The starting design is a nanobody directed at the asymmetrical bis(5'-nucleosyl)-tetraphosphatase of a Candidatus Lokiarchaeota archaeon, and modelling finds no dependable way for it to sit on this enzyme. All structures and binding effects here are computed rather than measured, so they may be mistaken.

Target: MVLREEKSVAAVVYNKKQYLLLKYELGHWEFVKGHIEQGETERETVMRELKEETGITDASIIDGFKEKYDYFFASSGNKIHKYVTCYLIKANTKKVSLSYEHVDYNWLPFKPAKEQLTYKNAKNILTKAHNFRNLTSS

Starting nanobody: EVQLVESGGGQVETGGSLRLSCQASGSLDSFALMAWFRQRPGKEREFVATILIGNGATTYGSSVKGRFTISRDNAKSTVYLQMNSLKPEDTAVYYCYAPGEYSESWGQGTQVTVSS

The predicted pose of the binder on its target:
């Protein structure tokens, strides 16, 4: 059995009091997320994925927030360890143009956004981002 | 490690029906969702259907929408795929899939063959 690694970045994107969630083709709700391409930094990747998945370019990464989680998945004879690094992004627009890879989106306040997210680790990341904003927003 | 065991595959004529089962070795409540994928001859694995365990919401691939129904029985730790109006294009190995927060699992697959 060969253990393989995958690295992705995710973006907790907010505009004012609302957070952006995407519905993926599998039917789950999660953040903007994508694989790091060769030669890219994590910050370059997250801004590229934001543009590709949502069309948003008028946005900035918020310094001081960087949260990680990981998980495994298996296929016959292979085990993959996936790492996700999460950034916080302020968007100055709510206009979204979805790529064909996503089937829906929603802008939601914290509590409804947490409820709509499918995975517990994503709910935990959202909570950390929300708390970070509250502690640093003055 | 959670094991997923598919059953219910077999040979059926065009227009027929089959019901696939996927039994998990642990409680379904430990999963956020369960799904079916299939691999047709010479093709890559493709999405068929998903059920979110918490609220029962379902999602279907465009080629099976209206013909296939995913459901679950939490007491039996089992997810089902009811396949109606089967076509030769539905011939494939069907896999059960269960992503988790800390690990993901695939079943070994069950063959479905739809004859003309």
């Amino acid at each position: 059995m060969v253990l393989r690694e995958e690295k992705s970045v995710a973006a907790v994107v907010y505009n004012k009091k609302q957070y952006l969630l995407l519905k993926y083709e599998l039917g789950h709700w999660e953040f903007v997320k994508g694989h790091i391409e060769q030669g890219e930094t994590e910050r370059e990747t997250v801004m590229r994925e934001l543009k590709e998945e949502t069309g948003i370019t008028d946005a900035s990464i918020i310094d001081g927030f960087k949260e990680k989680y990981d998980y495994f998945f298996a296929s016959s004879g292979n085990k993959i360890h996936k790492y996700v690094t999460c950034y916080l992004i302020k968007a100055n627009t709510k206009k979204v143009s979805l790529s064909y890879e996503h089937v829906d989106y929603n802008w939601l306040p914290f509590k409804p956004a947490k409820e709509q997210l499918t995975y517990k680790n994503a709910k935990n990341i959202l909570t950390k981002a929300h708390n970070f904003r509250n502690l640093t927003s003055s | 490690e959670v094991q997923l065991v598919e059953s219910g595959g077999g040979q059926v004529e065009t227009g027929g029906s089959l019901r696939l089962s996927c039994q998990a070795s642990g409680s379904l409540d430990s999963f956020a969702l369960m799904a079916w994928f299939r691999q047709r001859p010479g093709k890559e694995r493709e999405f068929v259907a998903t059920i979110l365990i918490g609220n029962g919401a379902t999602t279907y691939g465009s080629s099976v929408k209206g013909r296939f129904t995913i459901s679950r029985d939490n007491a039996k730790s089992t997810v089902y795929l009811q396949m109606n109006s089967l076509k030769p294009e539905d011939t494939a190995v069907y896999y059960c899939y269960a992503p988790g927060e800390y690990s993901e699992s695939w079943g070994q697959g069950t063959q479905v063959t739809v004859s003309s």

Numbering runs sequentially along each chain, without an antibody scheme. Residues belong to the nanobody unless marked as the target's. Each trial alters the template, meaning the best design so far.

Trial 1. What does A32I, in CDR1, do to the starting design?

Result: The variant is inferior by the score. Neither it nor the template settles into a reliable pose, so contacts cannot explain the cost of the larger side chain.

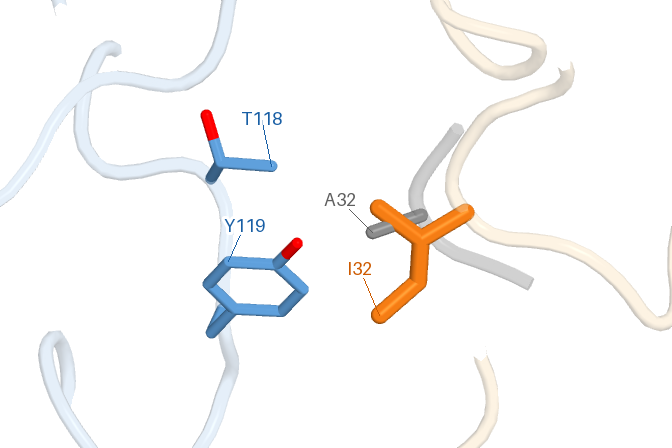
A32I near target Thr118 and Tyr119, with the old side chain gray, the new one orange and target residues blue. Throughout, dashed lines are the polar contacts of just the one model drawn; the discussion ignores those that don't recur across predictions.

Trial 2. How does E104Y, in CDR3, fare?

Result: It is superior by the score and becomes the template. A credible pose emerges, with Tyr104 lying against Phe73 and Ala74 on a target strand. The aromatic ring plausibly suits this nonpolar patch.

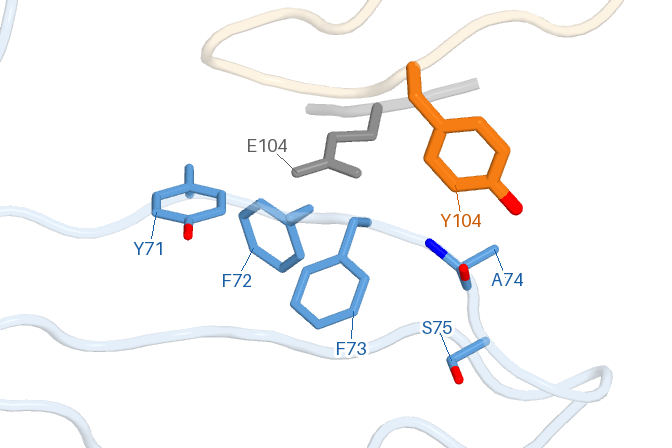
E104Y beside target residues Tyr71 to Ser75.

Trial 3. What follows from A35M in CDR1?

Result: The score marks it as far inferior. Ala35 only grazes Leu26, in a target loop, and with methionine the pose becomes uncertain. There may be no room for a long side chain here.

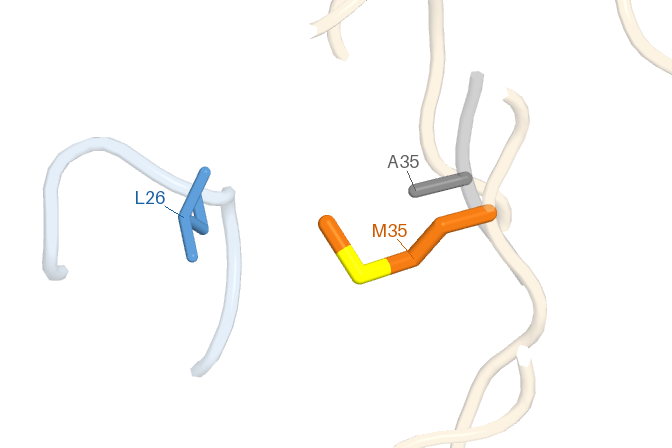
A35M beside target Leu26.

Trial 4. What if A32N, E101T and Y104F are made together?

Result: The combination is far inferior, with no dependable pose. In the template, Ala32 rests on target Thr118 and Tyr119, while Glu101 in CDR3 lies against the target helix at Lys120 and Asn121 and hydrogen-bonds to their backbone. Threonine may be too short to do this, but the added polarity at 32 or the missing hydroxyl at 104 could also matter.

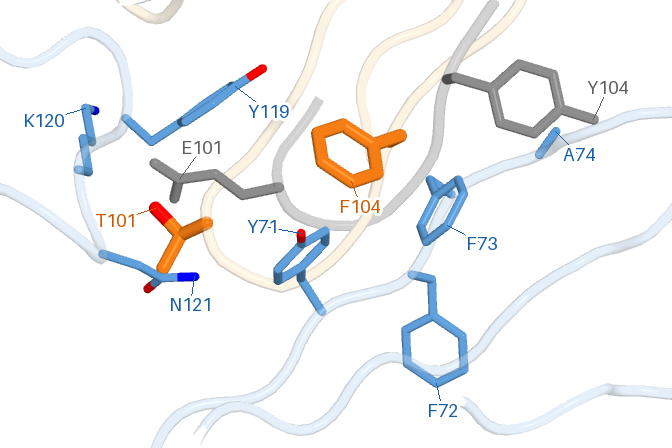
Y104F and E101T with target Tyr71 to Ala74 and Tyr119 to Asn121.

Trial 5. How do Y97A, S103N and Y104L, all in CDR3, compare with the template?

Result: They are far inferior by the score. Tyr97 and Ser103 lightly touch target Leu26 and Phe72, respectively, and Tyr104 lies on target Phe73 and Ala74. The variant gives up both rings and has no clear placement, though no single substitution can be blamed.

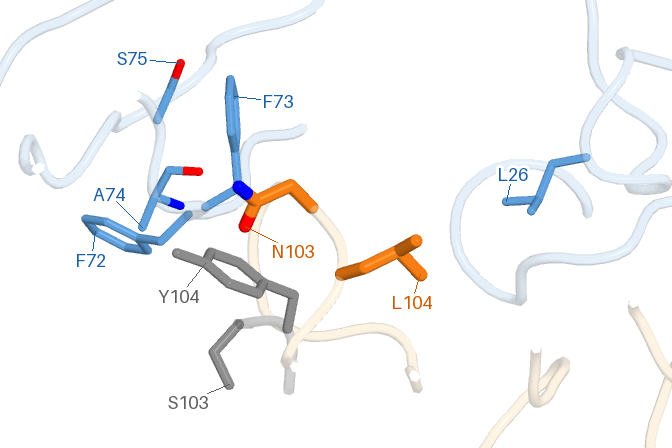
Y104L and S103N, overlaid on the template's pose, near target Leu26 and Phe72 to Ser75.

Trial 6. What is the effect of A32E, A35L and E101L?

Result: This design proves far inferior and cannot be placed reliably. It puts a charge where Ala32 meets target Thr118 and Tyr119, adds bulk near target Leu26, and removes the carboxylate suited to the backbone of target Lys120 and Asn121. Any of these could be responsible.

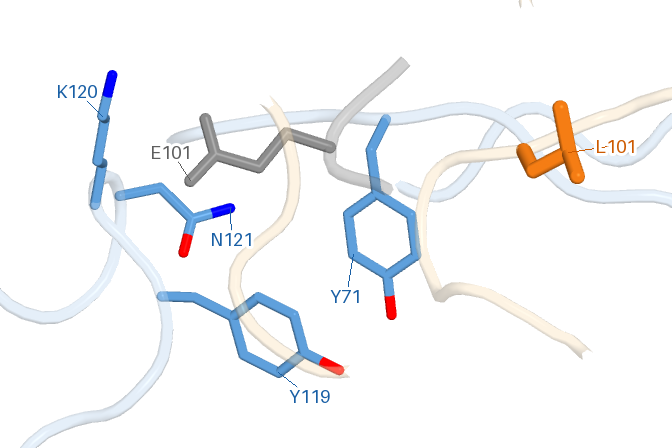
E101L, overlaid on the template's pose, near target Tyr71 and Tyr119 to Asn121.

Trial 7. What happens with L33N in CDR1?

Result: By the score, it is far inferior. Leu33 nestles against target Leu26 and His28, whereas the asparagine variant has no settled pose. A polar amide is probably a poor replacement in this hydrophobic contact.

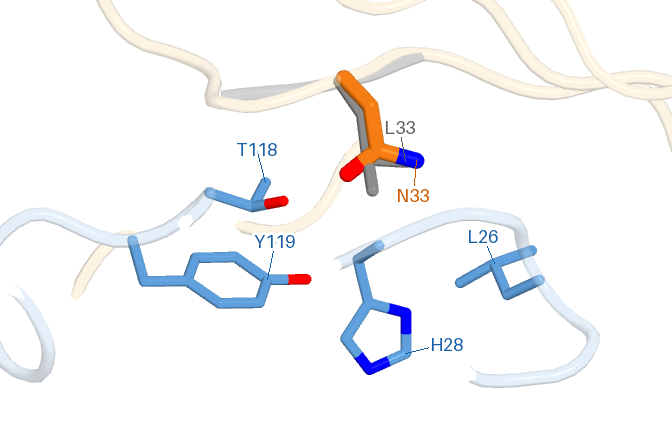
L33N, overlaid on the template's pose, near target Leu26, His28, Thr118 and Tyr119.

Trial 8. And with L33I?

Result: Isoleucine is also far inferior, and the pose is again uncertain. It is as hydrophobic as leucine but branches closer to the backbone, which suggests that shape matters beside target Leu26 and His28.

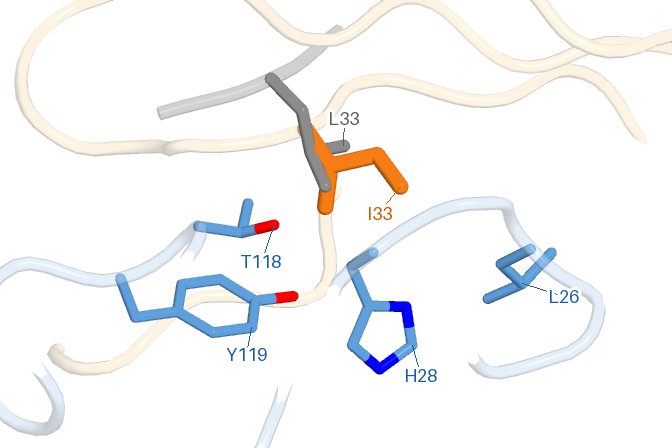
L33I near target Leu26, His28, Thr118 and Tyr119.

Trial 9. Where does P99R, in CDR3, leave the design?

Result: The variant is superior by the score and takes over as the template. Pro99 only brushes target Tyr119, but Arg99 hydrogen-bonds to it. Glu101 also gains contact with that tyrosine and a hydrogen bond to target Asn121. Arginine's reach, or release from proline's rigid backbone, may help CDR3 settle.

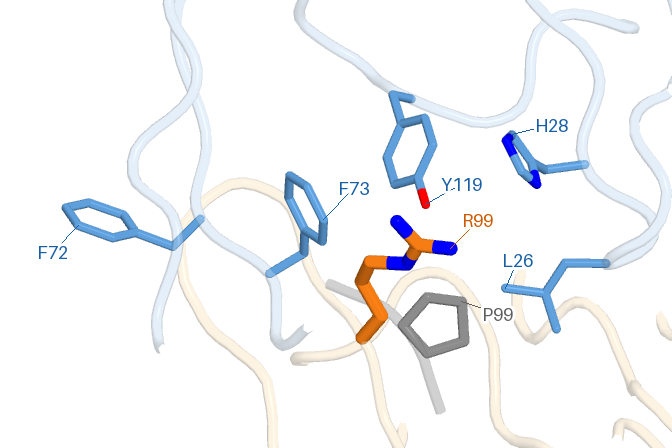
P99R among target Leu26, His28, Phe72, Phe73 and Tyr119.

Trial 10. How does T50I, in CDR2, perform?

Result: It comes out far inferior, without a trustworthy pose. Thr50 both presses against target Leu26 and hydrogen-bonds to its backbone. Isoleucine is larger and lacks the hydroxyl, so the loss of that bond is a likely cause.

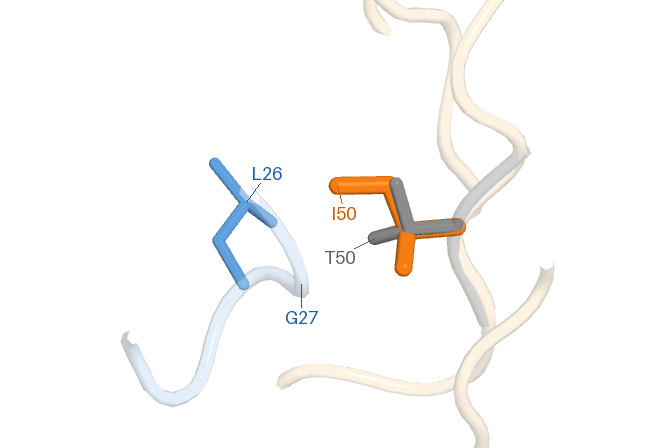
T50I, overlaid on the template's pose, beside target Leu26 and Gly27.

Trial 11. What comes of M34V in CDR1?

Result: The two designs are about level by the score, and the template keeps Met34. Neither side chain makes lasting contact with the target, which may explain the tolerance.

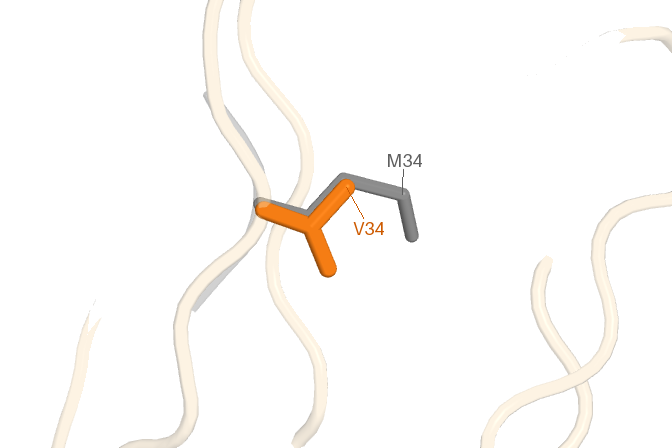
M34V, with no target residue close enough to be drawn.

Trial 12. What does Y97P do?

Result: The substitution is far inferior and leaves no reliable pose. Tyr97's slight contact with target Leu26 hardly accounts for this. Proline may instead distort the backbone at the base of CDR3.

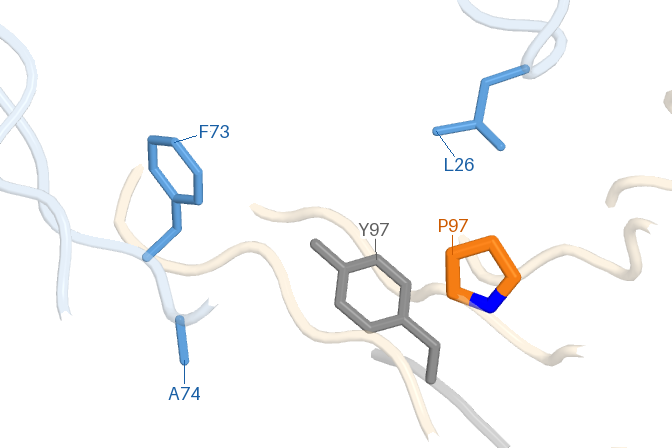
Y97P near target Leu26, Phe73 and Ala74.

Trial 13. What happens when S30D in CDR1 joins G100A and Y104E in CDR3?

Result: The design is far superior by the score, and all three substitutions pass into the template. Asp30, like the serine before it, has no steady target contact. Gly100 skims target Tyr119, and Ala100 skims target Phe73 as well. Glu104 lies against target Phe73 and Ser75, hydrogen-bonds to that serine, and pairs backbone to backbone with target Ala74. Meanwhile, Arg99 loses its hydrogen bond to target Tyr119 and sits near the like charge of target Lys82.

Closer pairing with the target strand may underlie the gain, but no substitution is tested alone. Glu104 is also present in the starting design, so its value seems to depend on its neighbours.

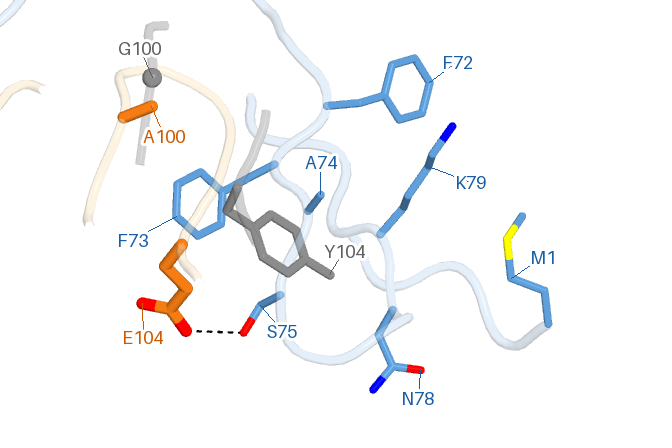
Y104E and G100A near target Phe72 to Ser75, Asn78 and Lys79.

Trial 14. How do A32P, T50V and Y97D fare as a set?

Result: The set is far inferior, and its placement is uncertain. Proline constrains the backbone where Ala32 meets target Tyr119, valine cannot make Thr50's hydrogen bond to target Leu26, and aspartate brings a charge near that leucine. Their separate effects are unknown.

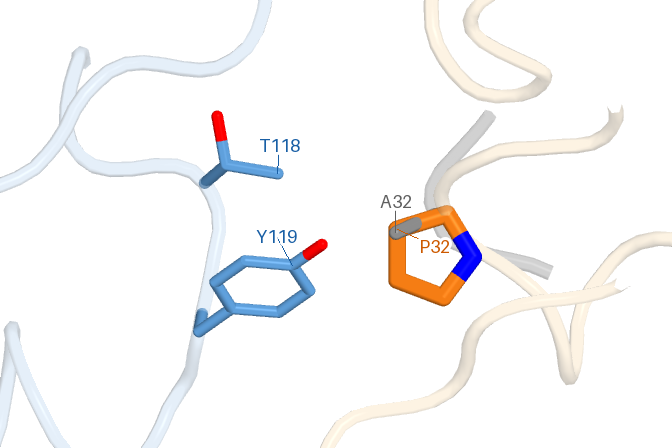
A32P beside target Thr118 and Tyr119.

Trial 15. What about R99L, Y102H and S103R, all in CDR3?

Result: The score rates them far inferior, and no firm pose remains. In the template, Arg99 lies on target Phe73 and Tyr119, and Ser103 on target Ala74. Tyr102 rests on target Tyr71 and shares a backbone hydrogen bond with target Ala74. Changing size and charge along this closely fitted stretch may upset its pairing with the strand.

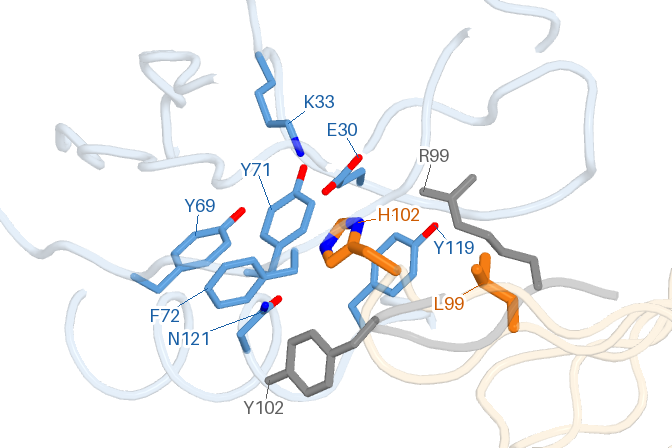
Y102H and R99L near target Tyr69, Tyr71, Phe72, Tyr119 and Asn121.

Trial 16. What does R99P, a return to the starting residue, bring?

Result: Proline is far inferior by the score, with no convincing pose. Arg99 therefore matters even without its hydrogen bond and despite the nearby target Lys82. Its contact with target Phe73 and Tyr119, or its freer backbone, may be the reason.

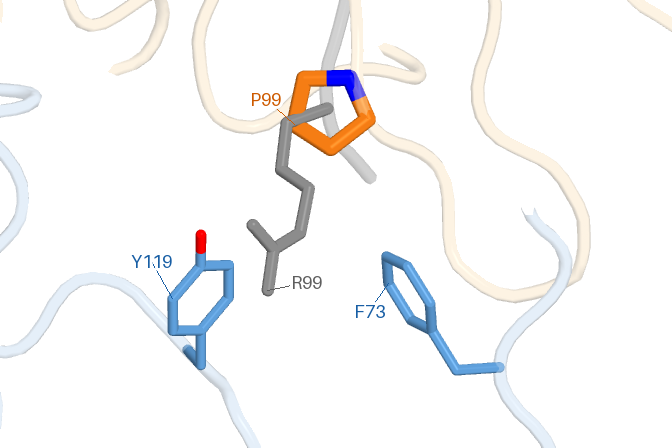
R99P, overlaid on the template's pose, near target Phe73 and Tyr119.

Trial 17. How does L33M compare?

Result: It is inferior by the score, though the pose survives. Leu33 in this template touches target Leu26, and Met33 reaches target His28 too, so the contacts do not explain the decline. Flexible methionine may fit where isoleucine does not, yet less snugly than leucine.

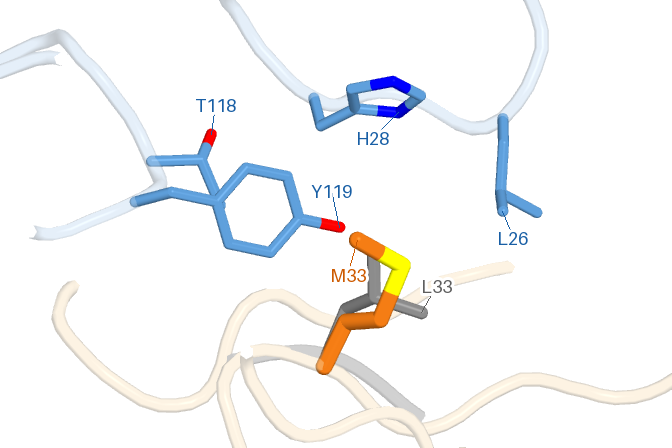
L33M near target Leu26, His28, Thr118 and Tyr119.

The best design overall comes from trial 13. It differs from the start by S30D, P99R and G100A and is far superior to it by the score, with a predicted interface of moderate confidence.

Final nanobody: EVQLVESGGGQVETGGSLRLSCQASGSLDDFALMAWFRQRPGKEREFVATILIGNGATTYGSSVKGRFTISRDNAKSTVYLQMNSLKPEDTAVYYCYARAEYSESWGQGTQVTVSS

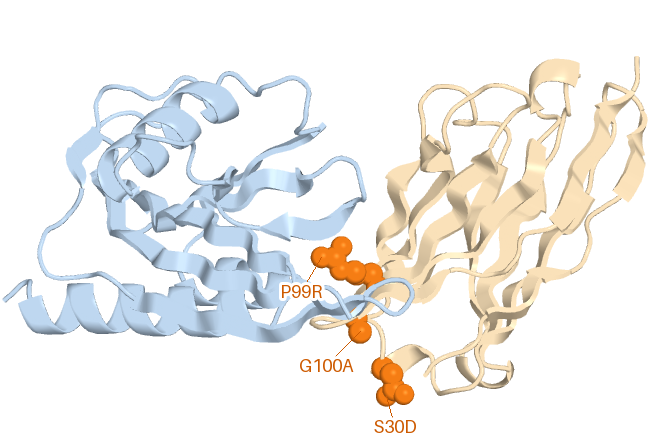
The whole final complex, with the target pale blue, the nanobody pale orange and side chains that differ from the start as orange spheres.

The predictions favor a binder that surrounds the target's Leu26 with well-fitted, mostly nonpolar side chains: Leu33, framework Phe37 and Phe47, and Thr50, whose hydroxyl can reach the target backbone. Nearby, Thr59 hydrogen-bonds to target Lys23, although neither it nor those phenylalanines are varied. Small alanines are favored at 32, against target Tyr119, and at 35.

In CDR3, the predictions favor long Arg99 against target Phe73 and Tyr119, followed by Ala100, and an acidic Glu101 bonding to the helix at target Lys120 and Asn121. Aromatic Tyr102, small Ser103 and Glu104 follow the target strand, with backbone bonds to its Ala74 and a hydrogen bond to its Ser75. Support for positions 100 to 103 comes only from the modelled contacts and combined substitutions.

The changes predicted to hurt are extra bulk at 32 or 35, asparagine, isoleucine or methionine at 33, loss of the hydroxyl at 50, and proline at 97 or 99.